# Mutating an antibody Fv against a carboxymuconolactone decarboxylase-like protein

The target was a carboxymuconolactone decarboxylase-like domain-containing protein from Desulfovibrionaceae.

Target sequence: MDTQRYTRGLSKLREVDGRAGEEVMAALEPVCPDLARYVVEFGFGDIYSRPGLSLREREIATVAALSALGYALPQLKVHVRAALNVGITPAEIMEVIIQMAAYAGFPATINAALAAGEVLADAGLLPTGEEEKPA

Starting Fv, with heavy (HC) and light (LC) chains each numbered sequentially: VH: QVQLQESGPGLVKPSETLSLTCTVSGGSLDNYFWSWIRQPPGKGLEWIGYIYDGERRRYNPSLKSRVTISVDTSKKQFSLKLSSVTAADTAVYYCAREIVFNKPGEGEIWGQGTMVTVSS VL: QSALTQPASVSGSPGQSITISCTGTSSDVGKLKYVSWYQQHPGKAPKFMIYDADERPSGVSNRFSGSKSGNTASLTISGLQAEDEADYYCSSRTRKGRVAFGGGTKLTVL

Modelled complex:
């Protein structure tokens, strides 16, 4: 085990995914501890720690990829929270998902939008783009 | 380190508009609720409203018709305007930064509060 | 009154544990979300004590703990000390993206 990769990975996971990411790792630990370690070391310690893209840019790409896959909705919900954590707005999250209709079709896009909507609703951020007008 | 400071007149005449500014030093304005809370003397805390990310506003329904919250990102300030004030609007007014989701080491940050008295 | 109900007062002796409750009483706050707790000494601004129901910010004693079950959140203070005498408020996000505060609880240390 490379302690530096793990320590860097855990710090990055907390910065990006926050409490939601820690909960996924805790749930995975009793099932497959090696996979939990690979997510921390490789996913966050190596990939997300590369300097070539900002965390904002990485989360846009991750939300797009998970939305288009169509079968990864639980992980999409984790990364919608992560997107908010790194400064992506609710409107931008929906723009990313809408764009996937051109590449993954409407069924996958509708499922992604509804999954993202659950996260946004829990945060008090729905509907997107709408505001209460000043008096 | 992020700090918030309220500023504005401590005395406002009835029927006029109460206007306060919160100056944010340090940190980013992105992805936080920028909130106003008040506390009348001897009473509890009352949420007034927030602005999120420069655009999204939510207000306490009891105040909604009289309240406007805005942000000036270039000055790192957000403001409260409360119109048609009465003596019932006399309170200590606080500004605060509230988080959306938990990240390690982040929590709410409040200003020290400023007393506003509505009186002739 | 408020959509969040707290007892008006609680009391305890030094060294004891006490619990302050915060209950959602309407459909708008019945499912408590992102519950926070605040401590306020007389003449001072509220101090942020607990967030997301059970998380403690840096610098808050581990004698303070939070929990949530159903429509009720709880703040527990163990090893009660005289300095804990204060007003305590809870808050929760509502279904429409607003914030509700509880009415406050005065803690007296005997």
């Amino acid at each position: 085990m490379d302690t530096q990769r793990y320590t860097r990975g855990l710090s990055k996971l907390r910065e990006v995914d926050g409490r939601a990411g820690e909960e996924v790792m805790a749930a995975l630990e009793p099932v497959c501890p090696d996979l939990a370690r690979y997510v921390v070391e490789f996913g966050f310690g190596d990939i997300y720690s590369r300097p070539g893209l900002s965390l904002r840019e990485r989360e846009i790409a991750t939300v797009a990829a998970l939305s288009a896959l169509g079968y990864a909705l639980p992980q999409l919900k984790v990364h919608v929270r992560a997107a908010l954590n790194v400064g992506i707005t609710p409107a931008e999250i929906m723009e990313v998902i809408i764009q996937m209709a051109a590449y993954a079709g409407f069924p996958a896009t509708i499922n992604a939008a509804l999954a993202a909507g659950e996260v946004l609703a829990d945060a008090g951020l729905l509907p997107t783009g709408e505001e209460e007008k000043p008096a | 380190q992020v700090q918030l400071q309220e500023s504005g007149p401590g005395l406002v005449k009835p029927s006029e508009t109460l206007s306060l500014t919160c100056t944010v030093s340090g940190g980013s304005l992105d992805n936080y609720f920028w909130s106003w809370i008040r506390q009348p003397p001897g009473k509890g805390l009352e949420w007034i409203g927030y602005i999120y990310d420069g655009e999204r506003r939510r207000y306490n329904p009891s105040l909604k018709s009289r309240v406007t919250i805005s942000v000036d990102t270039s000055k790192k300030q957000f403001s409260l305007k409360l119109s048609s004030v009465t003596a019932a609007d006399t309170a200590v007014y606080y500004c605060a930064r509230e988080i959306v989701f938990n990240k390690p080491g982040e929590g709410e940050i409040w200003g020290q509060g400023t007393m506003v008295t509505v009186s002739s | 009154q408020s959509a969040l109900t707290q007892p008006a007062s609680v009391s305890g002796s030094p060294g004891q544990s006490i619990t302050i409750s915060c209950t959602g009483t309407s459909s708008d706050v019945g499912k408590l979300k992102y519950v926070s707790w605040y401590q306020q000494h007389p003449g001072k601004a509220p101090k942020f004590m607990i967030y997301d129901a059970d998380e403690r910010p840096s610098g808050v004693s581990n004698r303070f703990s939070g929990s949530k079950s159903g429509n009720t959140a709880s703040l527990t203070i163990s090893g009660l000390q005289a300095e804990d005498e204060a007003d305590y408020y809870c808050s929760s996000r509502t279904r429409k993206g607003r914030v509700a505060f509880g009415g406050g609880t005065k803690l007296t240390v005997l």

All structures and outcomes here were predicted by computation, and none was measured in an assay.

## 1. HC E55Q

The first mutation removed the charge from HC E55, a CDR-H2 residue that only grazed target E131. The modelled interface was essentially unchanged, so the starting design remained the reference. Glutamine made the same glancing contact, and HC Y50 gained a hydrogen bond to the target G124 backbone. Any repulsion between the glutamates apparently cost little.

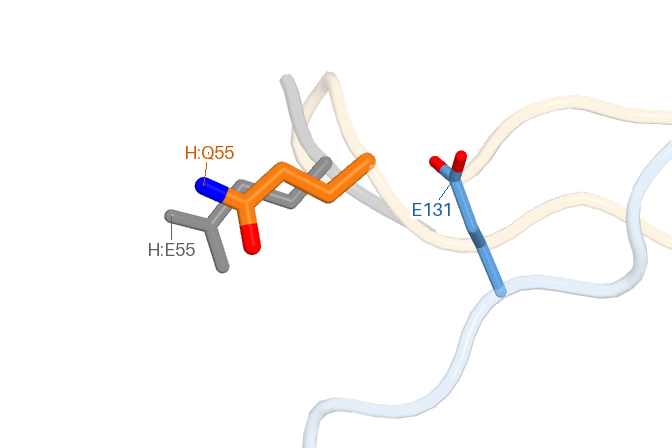
HC E55Q beside target E131, with the old side chain gray, the new one orange and target residues blue. These views use one predicted model apiece and draw its polar contacts as dashes; the text counts only contacts that most of the models share.

## 2. HC R58K and LC R93M

HC R58 in CDR-H2 lay against target E132, while LC R93 in CDR-L3 brushed target A123. Replacing them with lysine and methionine made the modelled interface deteriorate, and the pair was dropped. The mutant could not be placed reliably on the target, leaving no new contacts to interpret. Either arginine, or both, may have mattered.

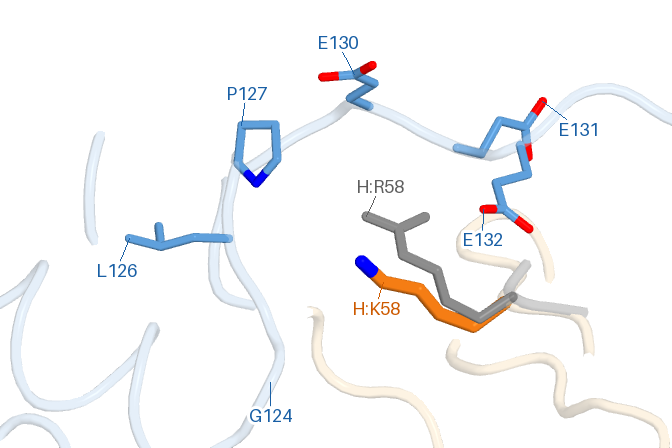
HC R58K, laid onto the earlier design's pose, near target G124, L126, P127 and E130–E132.

## 3. HC N31G and HC I99Q

In CDR-H1, HC N31 hydrogen-bonded to the backbone of target L84 and rested on G87; HC I99 in CDR-H3 had no consistent contact. With glycine and glutamine in their places, the modelled interface improved, and this mutant became the reference.

HC G31 only skimmed target L84 and G87, and HC Q99 still made no lasting contact. HC D53 settled against target T89, while LC D52 lost its salt bridge to target R19. Glycine may have eased the fit against the target loop, or glutamine may have reshaped CDR-H3, but neither mutation was tested alone.

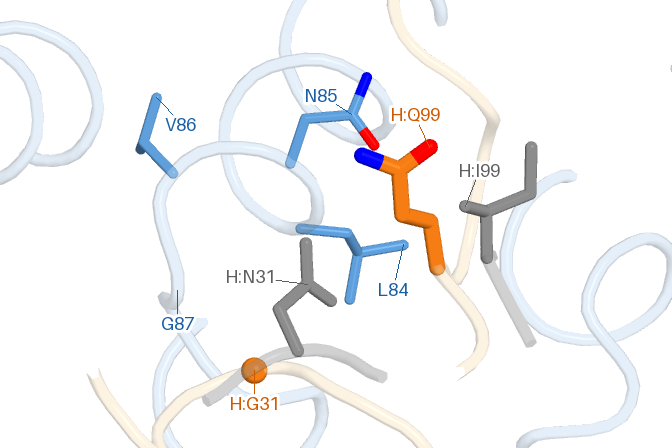
HC N31G and HC I99Q, with target L84, N85, V86 and G87.

## 4. HC V100G

This mutation stripped the side chain from HC V100, which sat in CDR-H3 against the helical target residue L84. The modelled interface deteriorated, and valine stayed.

Glycine lost the L84 contact. HC N102 now engaged target D17, G18 and R19, but HC D53 left target T89 and LC Y34 lost a hydrogen bond to target R81. Valine probably both covered the leucine and restrained the loop, which glycine could not do.

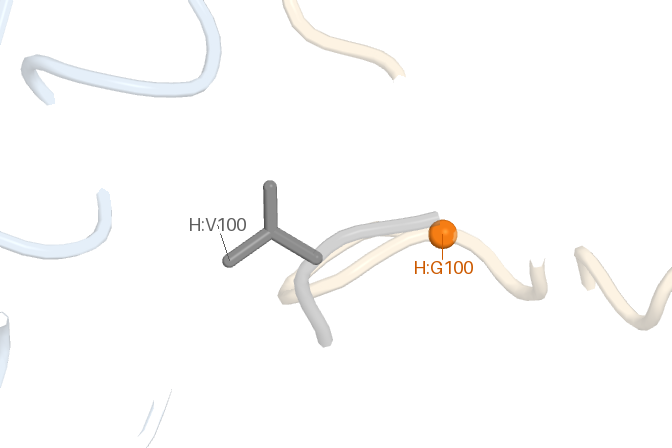
HC V100G, with the old binder laid onto the new pose and no target residue near enough to draw.

## 5. HC R56V

HC R56 reached from CDR-H2 to lie on target L125 and hydrogen-bond to the backbone of L125, L126, P127 and E130. Valine in its place improved the modelled interface and was carried into the reference.

HC V56 kept only the L125 contact. Nearby, HC Y52 gained hydrogen bonds to the backbone of target L84 and I88 and touched T89, which HC D53 released. A compact hydrophobic group evidently suited the leucine, and the arginine's bonds to a probably mobile tail may have been worth less than they looked.

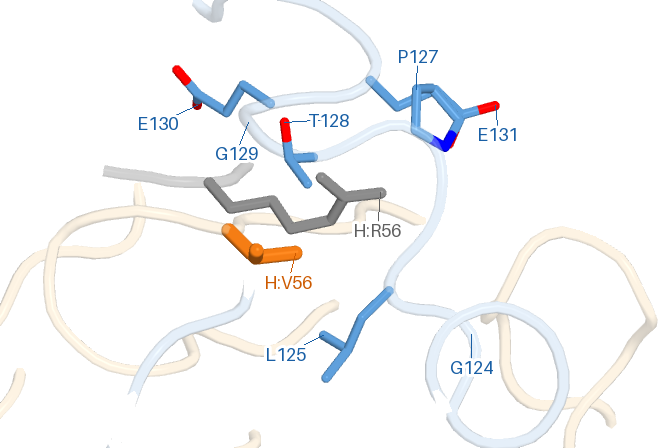
HC R56V beside target G124, L125 and P127–E131.

## 6. HC F101Y

Here a hydroxyl was added to HC F101, whose ring lay in CDR-H3 against the helical target residues R81, V119 and A123 while its backbone hydrogen-bonded to target N85. The modelled interface deteriorated sharply, so the reference stood.

Tyrosine kept the ring contacts, added target L84 and hydrogen-bonded to the V119 backbone. However, the N85 bond disappeared, as did the bonds from HC Y52 to target L84 and I88, and CDR-H2 picked up target G129 and E130. The site probably fitted phenylalanine closely enough that accommodating a hydroxyl shifted the binder.

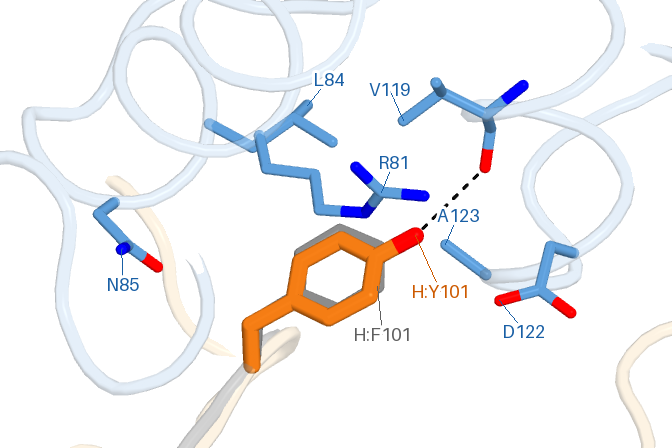
HC F101Y among target R81, L84, N85, V119, D122 and A123.

## 7. HC D53Q

HC D53 in CDR-H2, now only just reaching target T89, was changed to glutamine. This gave an improved modelled interface and a new reference.

HC Q53 lay against target G87 and T89 and hydrogen-bonded to the G87 backbone. HC Y59 gained target E132, although HC E55 lost T89 and HC Y52 lost P90. The longer, neutral amide probably suited this loop because it can donate a hydrogen bond to an exposed carbonyl, which a charged aspartate cannot.

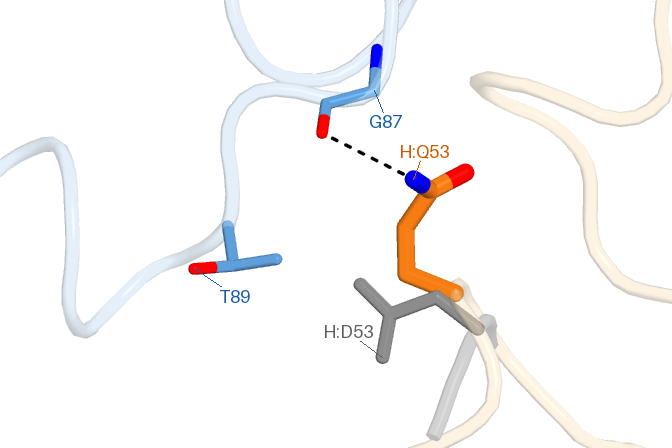
HC D53Q with target G87 and T89.

## 8. HC D30G and HC R57I

Both original residues were peripheral: HC D30 in CDR-H1 skimmed target N85, V86 and G87, and HC R57 in CDR-H2 skimmed target E130–E132. The double mutant left the modelled interface about where it was and was not kept.

HC G30 remained marginal. HC I57 touched target E130 and formed main-chain hydrogen bonds with G129 and E131. HC Y52 and E55 regained target P90 and T89, but HC Y59 and K64 lost target E132. The tail seemed to have traded one arrangement for an equivalent one.

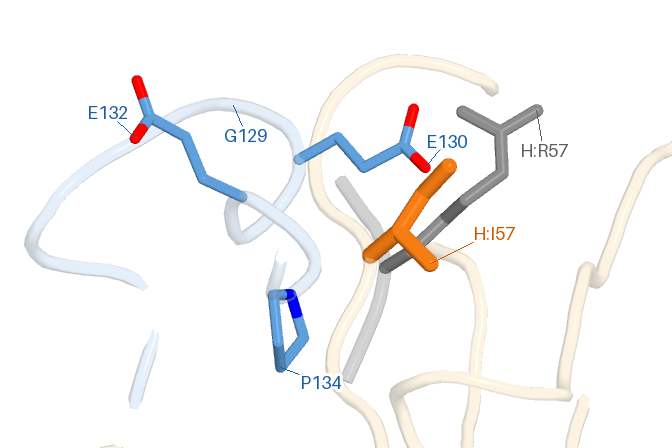
HC R57I near target G129, E130, E132 and P134.

## 9. LC D54W

LC D54 in CDR-L2 formed a salt bridge with target R19. Substituting tryptophan had little effect on the modelled interface, and the reference was retained.

The indole found no stable partner. The bridge from LC D52 to target R19, present again in the reference, also went, along with contacts from HC Y52 to target L84 and HC K103 to target E15. These salt bridges may have contributed little, as is common for ion pairs exposed to water.

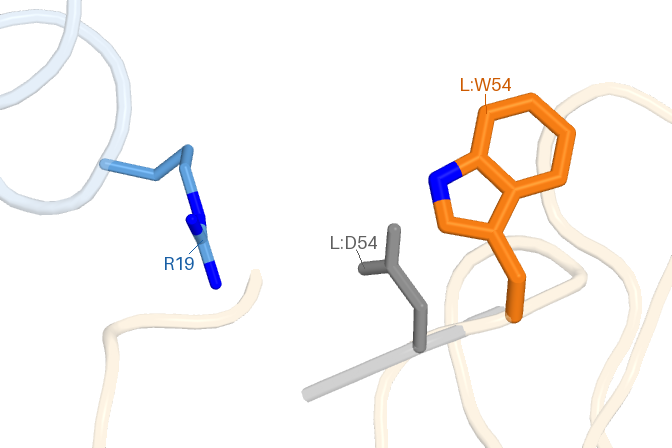
LC D54W beside target R19.

## 10. LC D52E

The neighbouring LC D52, also paired with target R19, was lengthened to glutamate. The modelled interface neither improved nor deteriorated appreciably, so aspartate stayed. Glutamate preserved the salt bridge, while HC K103 lost its contact with target G18. The flexible arginine could presumably accommodate either acid.

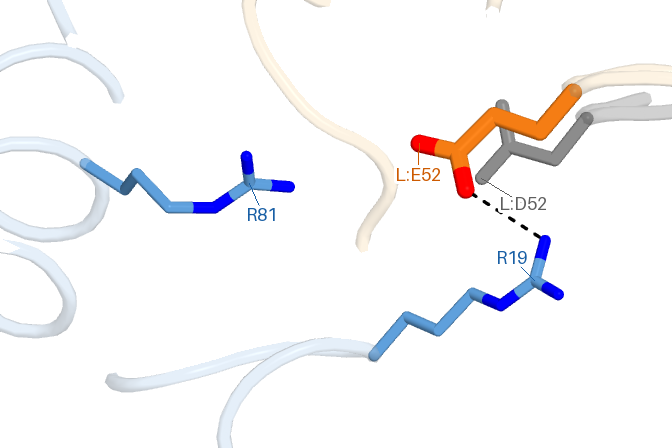
LC D52E with target R19 and R81.

## 11. HC F101E

This mutant put an acid in place of the HC F101 ring, which lay against target R81, V119 and A123. The modelled interface deteriorated, and the mutation was discarded.

Glutamate formed a salt bridge with target R81 and kept the backbone bond to N85, but reached neither V119 nor A123. Despite some gains elsewhere, HC F33 lost target L125 and HC Y52 no longer lay on target L84. The ion pair apparently could not repay the lost hydrophobic burial.

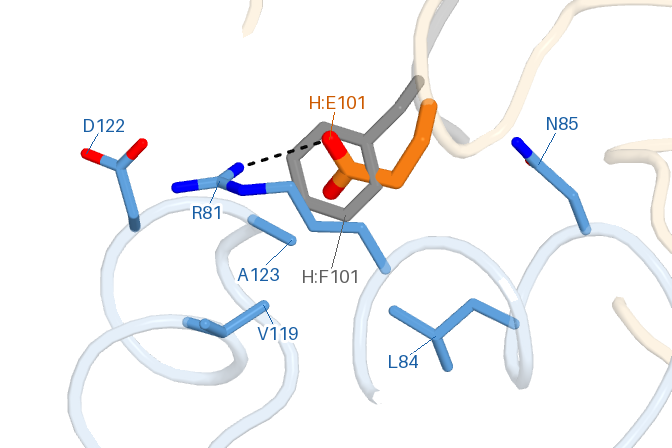
HC F101E among target R81, L84, N85, V119, D122 and A123.

## 12. HC F101T

Threonine, small and branched, next replaced the HC F101 ring spanning target R81, V119 and A123. The result was a deterioration of the modelled interface, leaving the reference in place.

HC T101 touched target R81 and hydrogen-bonded to N85, but lost V119 and A123. It was probably too short to fill the site, and a new bond from LC R93 to the target A123 backbone did not compensate.

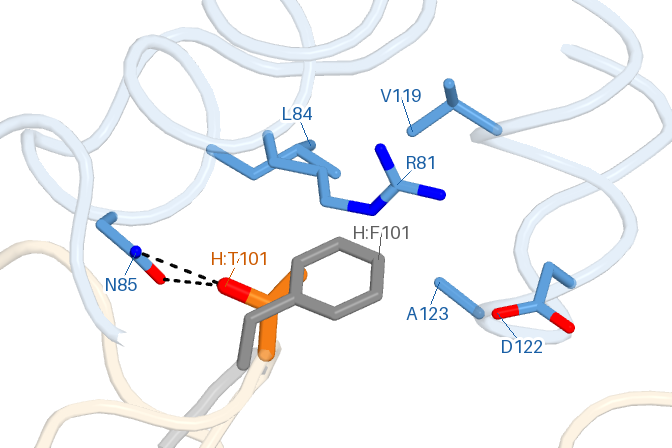
HC F101T with target R81, L84, N85, V119, D122 and A123.

## 13. HC Y52K

HC Y52 in CDR-H2 lay against target L84 and L125 and hydrogen-bonded to the backbone of L84 and I88. With lysine there, the modelled interface deteriorated severely, and tyrosine was kept.

No dependable binding orientation emerged, so the explanation is tentative. A flexible, charged chain would be a poor substitute for a rigid ring that covered the leucines while presenting a hydroxyl to the target backbone.

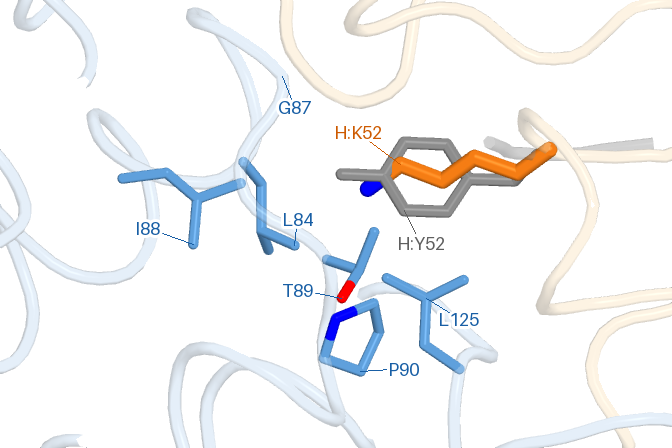
HC Y52K with target L84, G87, I88, T89, P90 and L125.

## 14. HC D30S

HC D30, at the fringe of target N85, V86 and G87, became serine. The modelled interface held roughly steady, and the reference did not change. Serine grazed the same residues, while HC Y59 and K64 lost target E132. As the mutant containing glycine here had suggested, the aspartate seemed dispensable.

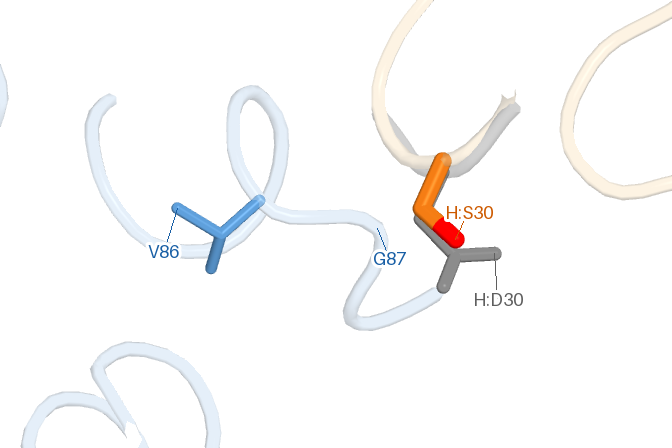
HC D30S beside target V86 and G87.

## 15. HC F101M

Methionine offered a flexible hydrophobic chain in place of the HC F101 ring against target R81, V119 and A123. The modelled interface deteriorated, so phenylalanine remained.

HC M101 touched target R81 and N85 and kept the backbone bond to N85, but lost V119 and A123, as glutamate and threonine had. Hydrophobicity alone was apparently insufficient; the site seemed to need the ring's shape too.

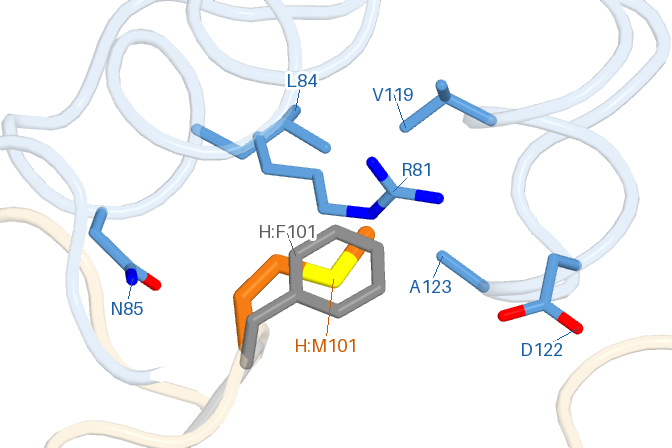
HC F101M among target R81, L84, N85, V119, D122 and A123.

## The final design and the target's preferences

The best design was mutant 7, carrying HC N31G, D53Q, R56V and I99Q. Its modelled interface was confidently predicted and greatly improved over the start.

Final sequence: VH: QVQLQESGPGLVKPSETLSLTCTVSGGSLDGYFWSWIRQPPGKGLEWIGYIYQGEVRRYNPSLKSRVTISVDTSKKQFSLKLSSVTAADTAVYYCAREQVFNKPGEGEIWGQGTMVTVSS VL: QSALTQPASVSGSPGQSITISCTGTSSDVGKLKYVSWYQQHPGKAPKFMIYDADERPSGVSNRFSGSKSGNTASLTISGLQAEDEADYYCSSRTRKGRVAFGGGTKLTVL

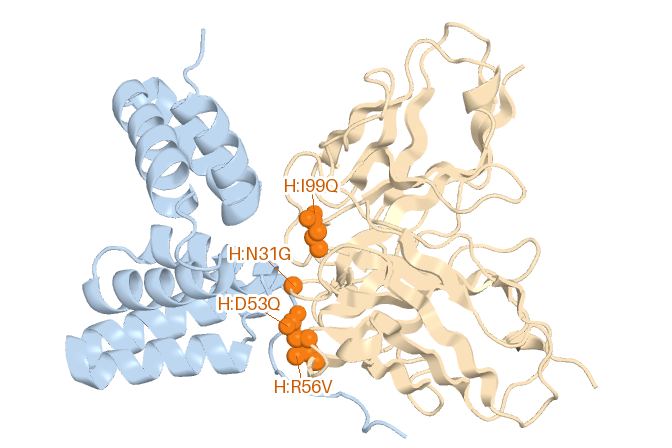
The final complex, with the target pale blue, the binder pale orange and side chains that differ from the start as orange spheres.

The predictions favored a closely fitted hydrophobic centre: phenylalanine at HC 101 against target R81, V119 and A123, tyrosine at HC 52 against target L84 and L125, and valines at HC 100 and HC 56 on those respective leucines. Beside it, they favored neutral hydrogen bonds to the target backbone, from HC Y52 to L84 and I88 and from HC Q53 to G87. HC G31 and Q99 were supported only as a pair.

The edges were more forgiving. LC D52, D54 and E55 paired with target R19, and LC K33 and Y34 held target D122, but the mutations tried at LC 52 and 54 changed little, as did those at HC 30, 55 and 57. The predictions argued against lysine at HC 52, glycine at HC 100, the combination of HC R58K and LC R93M, and every replacement tried for HC F101, even tyrosine.